Antibody Fv variants against a bacterial DUF4404 family protein

The target was a bacterial DUF4404 family protein: MSDDQLRQSLNELRSELERLKVEEALVRERLDALISGVETRLEKPEDTAHLQSLVQDLRQSISQFEVSHPRATGILNQIMVTLGNMGI

The starting Fv, numbered sequentially along each chain, was: VH: QVQLVQSGAEVKKPGASVKVSCKASGYTFAPYFMHWVRQAPGQGLEWIGYIMPDYNWIYYNQKFKNRVTMTRDTSTSTAYMELSRLRSEDTAVYYCARATKDYRTSVRYLDIWGQGTTLTVSS VL: DIQMTQSPSSLSASVGDRVTITCKASQSVYDFGANRLNWYQQKPGKAPKLLIYAASTLQSGVPSRFSGSGSGTDFTLTISPVQAEDFATYYCQQLSASSSTFGAGTKLELK

Computed backbone of the complex, before any changes:
């Protein structure tokens, strides 16, 4: 259930990354890294240190990009909520 | 021009440590994962692990987990790999490699490689 | 860990031949809608060079005589027609978010 929700949110985020302009490469790489962070959580759910770092990095990225990329940060918020429901 | 330049060849005795550097240029270092891969003489490629410089995310191949340390200095765009308690089996060429991700498939791949650093461990 | 079994370990070919190299994973490498399987070429004394990612997607600048196929656990690299510069060792790699494994390599030699 929660794994399915995370995977769905990751697919939505990938779709938003496809819409980024070529000159937005650094934003794309930052968001791609967060996708990998969530994938790592799914592969290694016992790694609580990674989970704590991931949540902090998600929060920072939302703050950094919420004005310029509101749809992408909306999806990052969904991911944070889903991670909370999975036992943060 | 995008490139990774590694530190020079090392000769070490068993039990010592080695620290290999990998300096990136021609691209923004911090948001890209950096992998380390080694190759013993006449052998195949062996993955050691990675570091993601911006977030300091680090994962090691379990084979090396107790002997390897990966670090970075974002101000110099340099990644480091230290291997301790060296043995003759650690004789190899050590590569750093940048990973990037295809946003359509979300697949990562190692698109830029350093020239390699030869480590010889002998008594 | 996922084991990657490559075959053959070596083969000989002539310029113009069709060559196939296989890679088998001990468990599926299909995740998040894609096969997490890459192919690299390595010549003696040089770093590996990426050829194919996601099982079948050709890296920019790689000749179209290289192709990849397969899904899940069974993958194939095909070179057709083989050129003089293609004599090298080829590696498959599974690469997930937290781990990676290479195959043992396939050496392609001039007959």
């Amino acid at each position: 259930m929660s794994d399915d929700q995370l995977r769905q949110s990751l697919n939505e985020l990938r779709s938003e990354l496809e819409r980024l302009k070529v000159e937005e490469a650094l934003v794309r790489e930052r968001l791609d890294a967060l996708i990998s962070g969530v994938e790592t959580r799914l592969e290694k759910p016992e790694d609580t240190a990674h989970l704590q770092s991931l949540v902090q990095d998600l929060r920072q990225s939302i703050s950094q990009f919420e004005v310029s990329h509101p749809r992408a940060t909306g999806i990052l918020n969904q991911i944070m909520v889903t991670l909370g429901n999975m036992g943060i | 021009q995008v490139q990774l330049v590694q530190s020079g060849a090392e000769v070490k005795k068993p039990g010592a440590s080695v620290k290999v550097s990998c300096k990136a240029s021609g691209y923004t270092f911090a948001p890209y994962f950096m992998h380390w891969v080694r190759q013993a003489p006449g052998q195949g490629l062996e993955w050691i692990g990675y570091i993601m410089p911006d977030y300091n995310w680090i994962y090691y191949n379990q084979k090396f987990k107790n002997r390897v340390t990966m670090t970075r200095d974002t101000s110099t765009s340099t990644a480091y790999m230290e291997l301790s308690r060296l043995r003759s089996e650690d004789t190899a060429v050590y590569y750093c490699a940048r990973a990037t991700k295809d946003y359509r498939t979300s697949v990562r791949y190692l698109d830029i490689w350093g020239q390699g650093t030869t480590l010889t461990v002998s008594s | 860990d996922i084991q990657m079994t490559q075959s053959p370990s070596s083969l000989s070919a002539s310029v113009g031949d069709r060559v196939t190299i296989t890679c088998k994973a001990s468990q599926s490498v299909y995740d998040f809608g894609a096969n997490r399987l890459n192919w690299y070429q390595q010549k003696p004394g040089k770093a590996p060079k990426l050829l194919i990612y996601a099982a079948s997607t050709l890296q920019s600048g790689v000749p179209s005589r290289f192709s990849g196929s397969g899904s899940g656990t069974d993958f194939t690299l095909t070179i057709s027609p083989v050129q003089a510069e293609d004599f090298a060792t080829y590696y498959c790699q599974q690469l997930s978010a937290s781990s990676s494994t290479f195959g043992a390599g396939t050496k392609l030699e001039l007959k």

All structures and binding effects described here were computed, not measured.

Our model suggested that VL F32→Y hindered recognition relative to the starting design, the initial reference. The phenylalanine had nestled among target R7, L10, R14, E39 and L42. The variant could not be placed reliably, but burying a hydroxyl beside those leucines may have been costly.

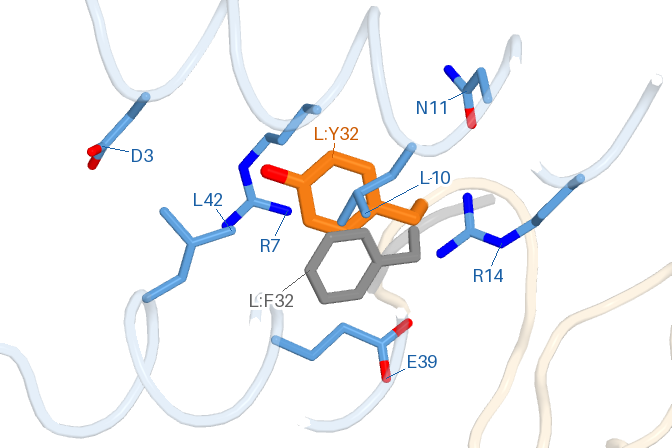
VL F32→Y overlaid on the reference pose, with the old side chain gray, the new one orange and target residues, including L10, R14 and L42, blue. Throughout, dashed lines are the polar contacts of just the one model drawn; the description keeps to bonds found in a majority of the models.

VH Y103→I/S106→D was predicted to be unfavorable for binding. The tyrosine had rested on target R28, and the serine had hydrogen-bonded to target R14 and E39. The new contacts were uncertain, though aspartate might have repelled that glutamate.

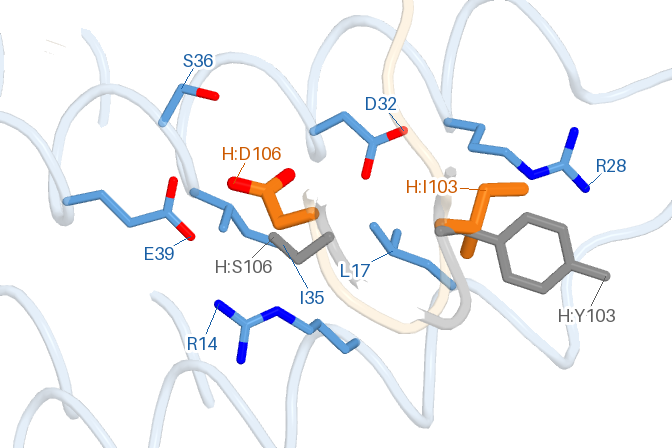
VH Y103→I/S106→D overlaid on the reference pose near target R14, R28 and E39.

For the VH P31→A/Y55→W variant, computed binding strength fell. The proline had touched target E29, while the tyrosine lay against target A33, L34 and D57. Tryptophan may have been too bulky, but no dependable structure emerged and neither edit was tested alone.

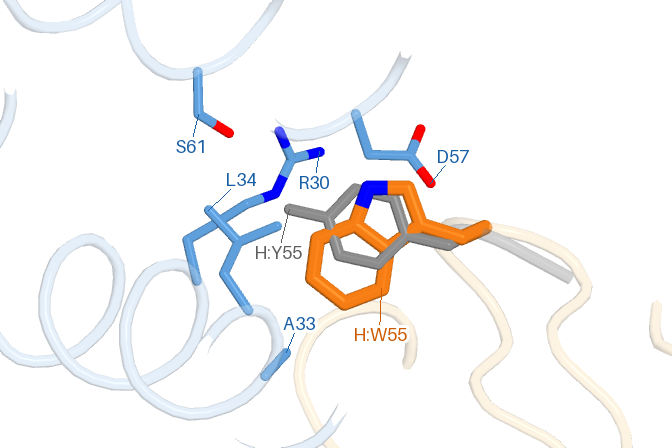
VH Y55→W overlaid on the reference pose near target A33, L34 and D57.

When VH F33→L/VL S98→T was introduced into the reference, predicted binding weakened. The phenylalanine had covered target A33 and S36, and the serine had hydrogen-bonded to target E43 through both backbone and side chain. The new geometry was unresolved; either branched replacement could have fitted poorly.

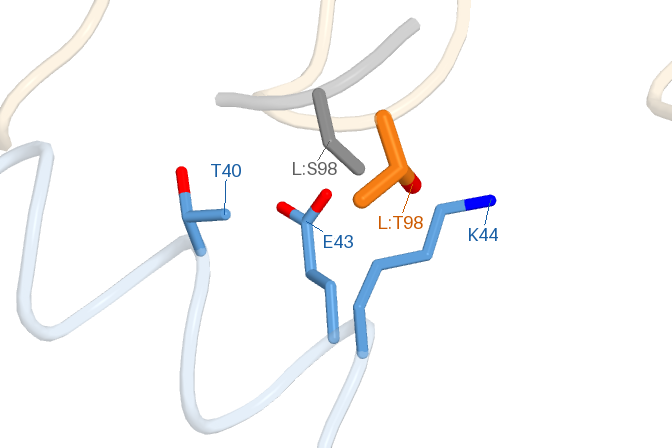
VL S98→T overlaid on the reference pose near target T40, E43 and K44.

The model indicated that VH Y103→P/VL A97→T impaired recognition. Proline removed the ring that had met target R28, and threonine enlarged a residue whose backbone had bonded to target T40 and E43. Either might have distorted its loop, although the modelled complex was too uncertain to tell.

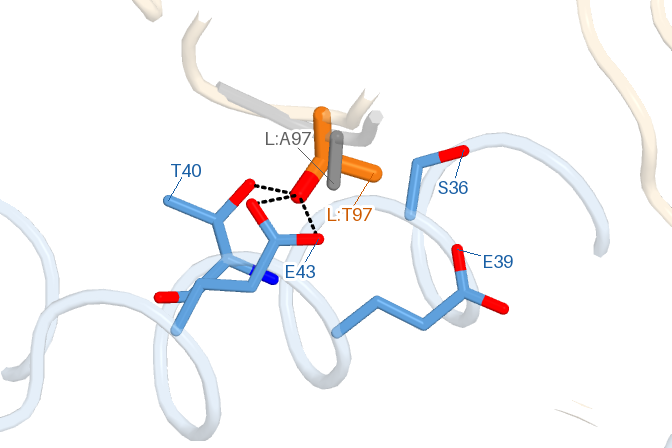
VL A97→T with target S36, E39, T40 and E43.

The computed effect of VH Y55→R on binding was unfavorable. Arginine might have paired with target D57, but no convincing arrangement was found. The hydrophobic patch at target A33 and L34 probably suited the original ring better than a flexible, charged chain.

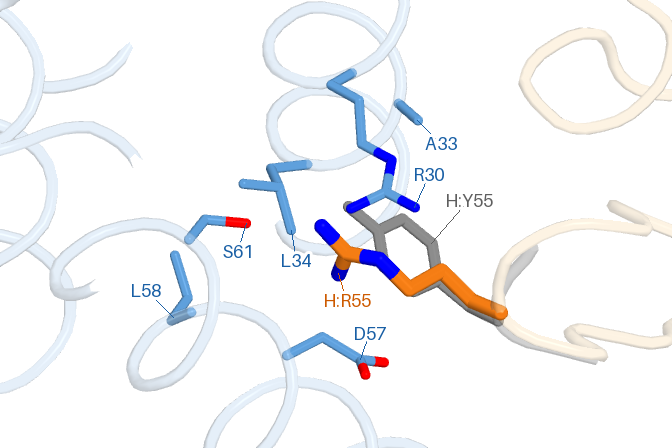
VH Y55→R overlaid on the reference pose near target R30, A33, L34 and D57.

With VH T100→W, the expected strength of binding dropped. The threonine had only grazed target E29, and the variant's position was unclear, so the contacts did not explain the loss. Perhaps the indole crowded CDR-H3.

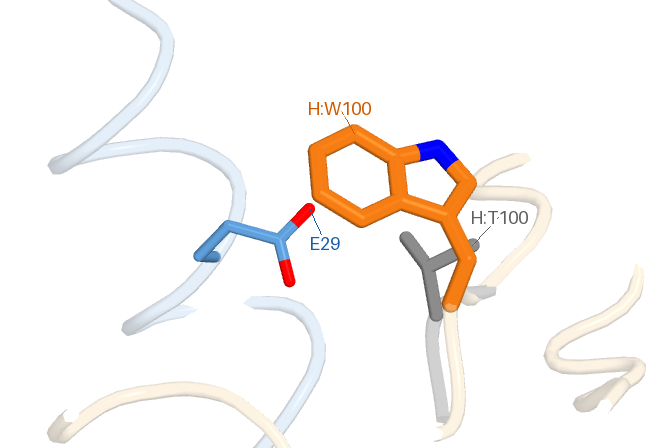
VH T100→W overlaid on the reference pose near target E29.

Introducing VL D31→R/A97→K weakened modelled binding. The aspartate had formed a salt bridge with target R7, and the alanine had fitted against target E39 and T40. Charge repulsion and crowding were both plausible, with no trustworthy structure to distinguish them.

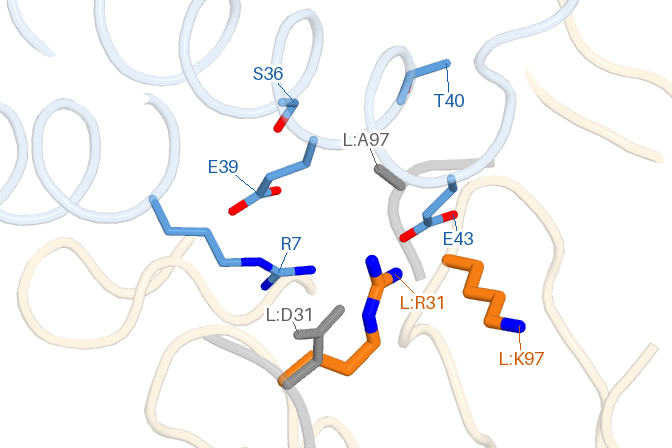
VL D31→R/A97→K overlaid on the reference pose near target R7, E39 and T40.

Our model suggested that VH Y50→R/Y59→F hindered recognition. VH Y50 had just brushed target T40, whereas VH Y59 had lain on target T40 and K44 and hydrogen-bonded to D47. Phenylalanine lacked the hydroxyl for that bond, but the complex was poorly defined and the arginine could equally have been responsible.

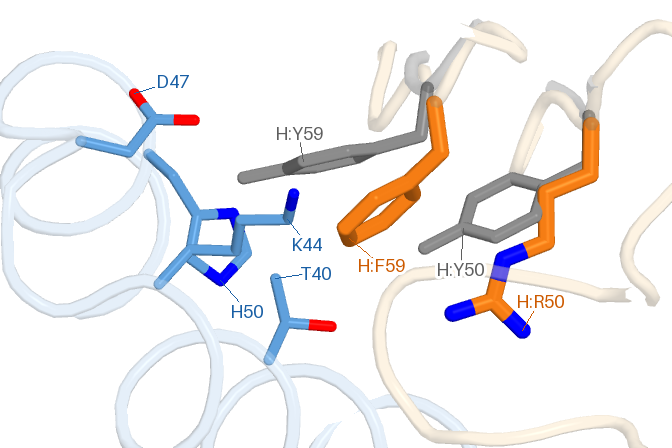
VH Y50→R/Y59→F overlaid on the reference pose near target T40, K44 and D47.

VH P31→L/Y55→F was predicted to be strongly favorable for binding and became the reference. Leucine kept the contact with target E29 and reached L26, which VH T28 no longer touched. Phenylalanine retained the packing on target A33, L34 and D57, and VL R36 no longer sat near the like-charged target R14. Better hydrophobic burial was a likely explanation, though the edits were not separated.

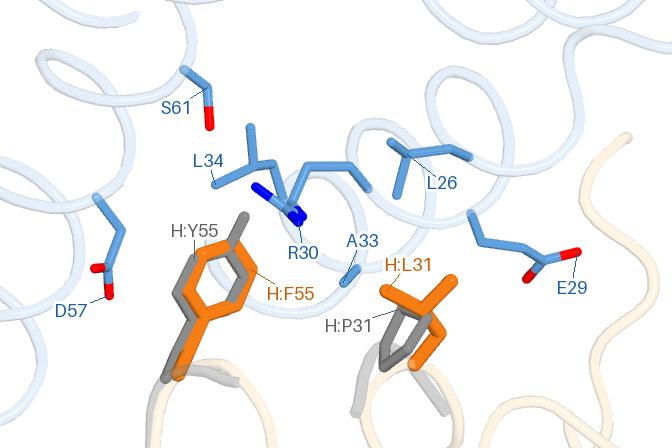
VH P31→L/Y55→F with target L26, E29, A33, L34 and D57.

For the VL A97→L/S98→W variant, predicted binding strength fell sharply. The original small residues had let the CDR-L3 backbone hydrogen-bond to target T40 and E43. No reliable placement was obtained, but the added bulk probably prevented that close approach.

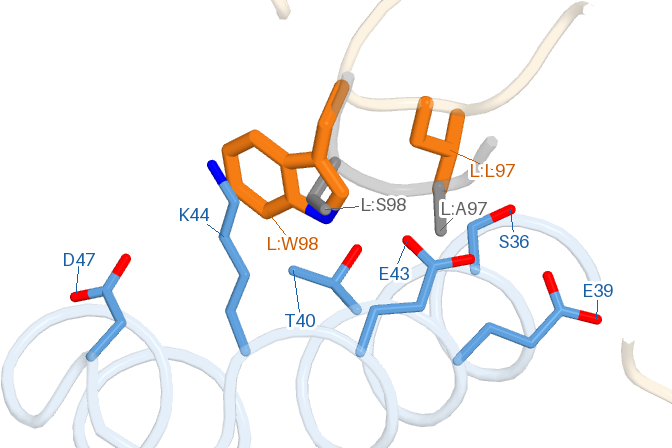
VL A97→L/S98→W with target E39, T40, E43 and K44.

When VH T105→G/R108→K was introduced, computed binding improved, and both edits were carried forward. The threonine had made no lasting contact, whereas glycine and its neighbor VH R104 formed backbone hydrogen bonds to target R14, perhaps through added loop flexibility. Lysine kept arginine's hydrogen bond to target S36 and added a salt bridge to D32, while VH K101 switched from target D32 to E29. The gain came despite VH W57 losing touch with target H50 and S53, and VL R36 again approaching target R14.

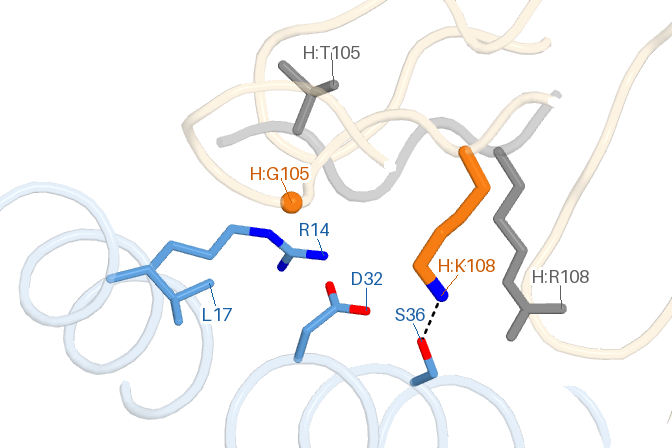
VH T105→G/R108→K with target R14, D32 and S36.

The model indicated that VH K101→S enhanced recognition, making this variant the reference. The lysine's salt bridge to target E29 gave way to a serine hydrogen bond with target D32. VH Y103 gained a backbone hydrogen bond to target R28 and VH W57 recovered target H50, although VH L31 lost contact with target R30. The shorter side chain may have let the loop settle more comfortably.

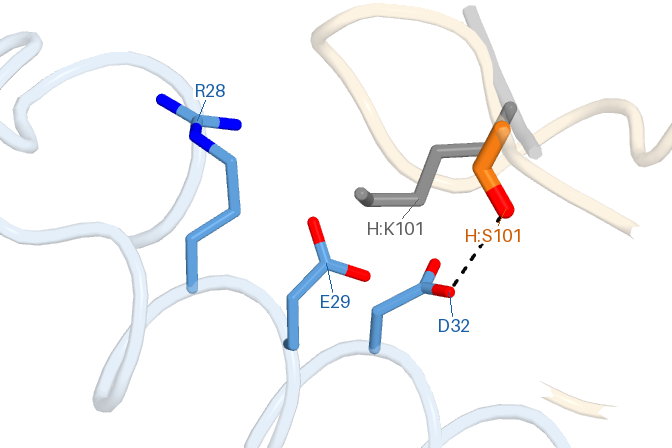
VH K101→S with target R28, E29 and D32.

The predicted effect of VH Y50→F/Y103→R on binding was about neutral, so the reference stood. Phenylalanine lost only a marginal contact with target T40. Arginine exchanged packing on target E18 and the backbone bond to R28 for hydrogen bonds to the target backbone at E18 and L20, apparently an even trade.

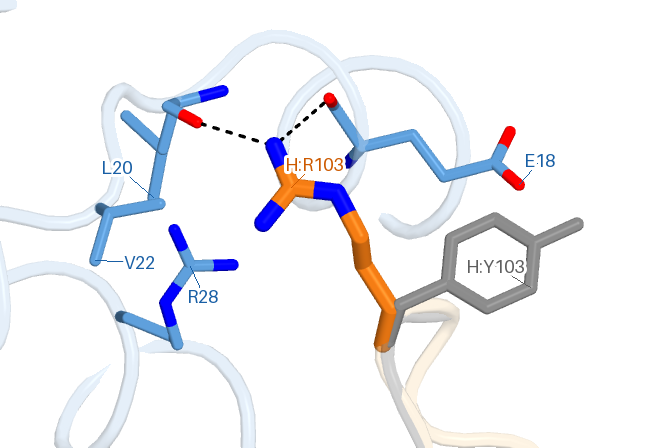
VH Y103→R with target E18, L20 and R28.

For the VL D31→S/S96→M variant, modelled binding strength held roughly steady, and the edits were not kept. The salt bridge to target R7 and the serine's hydrogen bond to target E43 disappeared. New hydrogen bonds from VH Y32 to target E29 and VH W57 to target S53 may have compensated, while VL F32 shifted from target R14 to L42.

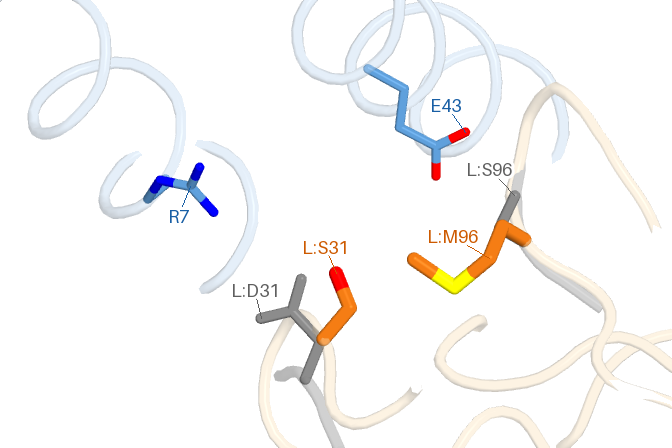
VL D31→S/S96→M with target R7 and E43.

Introducing VH D54→Q left predicted binding essentially unchanged, and the reference was retained. The salt bridge to target R30 dwindled to a glancing contact, while VH W57 gained a hydrogen bond to target S53. The ion pair may have contributed little beyond the cost of desolvating it.

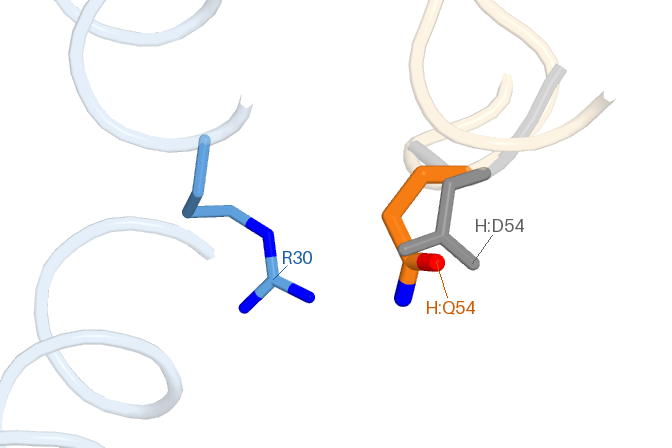
VH D54→Q with target R30.

Our model suggested that VH Y59→H/VL S98→R hindered recognition. Histidine still touched target T40 but lost the packing on K44 and the hydrogen bond to D47. Arginine preserved the backbone bond to target E43, gave up the side-chain one and brought positive charge beside target K44. VL A97 also lost its packing on target T40. Either edit could have accounted for the decline.

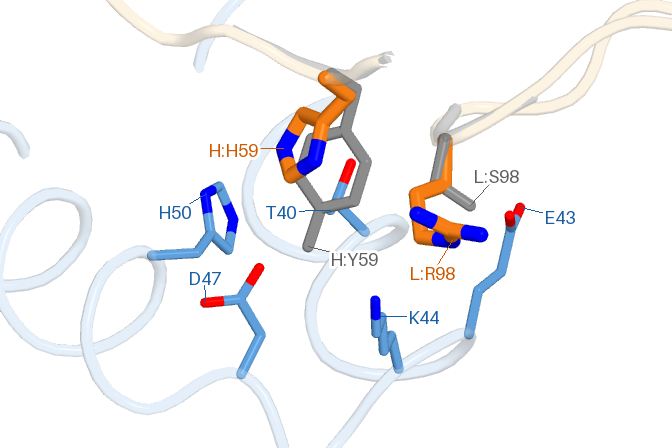
VH Y59→H/VL S98→R with target T40, E43, K44 and D47.

The best design, predicted to bind far better than the start, carried VH P31→L/Y55→F/K101→S/T105→G/R108→K and an unchanged VL: VH: QVQLVQSGAEVKKPGASVKVSCKASGYTFALYFMHWVRQAPGQGLEWIGYIMPDFNWIYYNQKFKNRVTMTRDTSTSTAYMELSRLRSEDTAVYYCARATSDYRGSVKYLDIWGQGTTLTVSS VL: DIQMTQSPSSLSASVGDRVTITCKASQSVYDFGANRLNWYQQKPGKAPKLLIYAASTLQSGVPSRFSGSGSGTDFTLTISPVQAEDFATYYCQQLSASSSTFGAGTKLELK

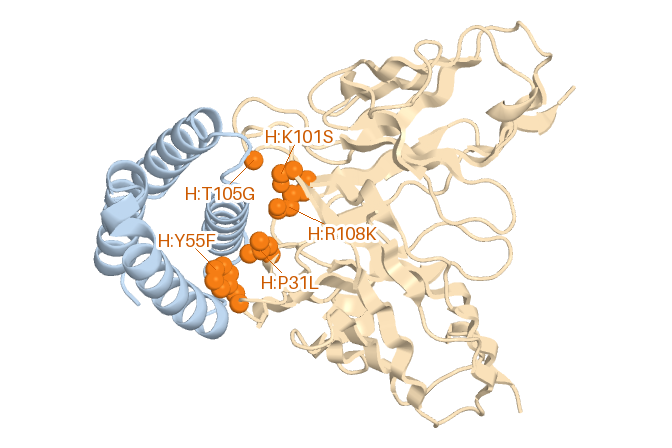
The whole final complex, with the target pale blue, the binder pale orange and side chains that differ from the start as orange spheres.

Overall, the predictions favored hydrophobic cover over target L26, A33 and L34, supplied by VH L31, F33, F55 and W57, with VH Y59 reaching target D47 and VL F32 lying against target L10. In CDR-H3 they favored a small polar residue at VH 101 and lysine at VH 108, both engaging target D32, alongside VH G105 and S106 hydrogen-bonding to target R14. Small residues at VL 97 and 98 appeared to keep the backbone within reach of target T40 and E43. The salt bridges from VH D54 and VL D31 seemed dispensable.

The predictions disfavored tyrosine at VL 32, arginine at VH 55 and tryptophan at VH 100. Less directly, since these edits came in pairs, they also argued against enlarging VL 97 or 98, replacing VH Y59, reversing the charge at VL 31, or placing an acid at VH 106.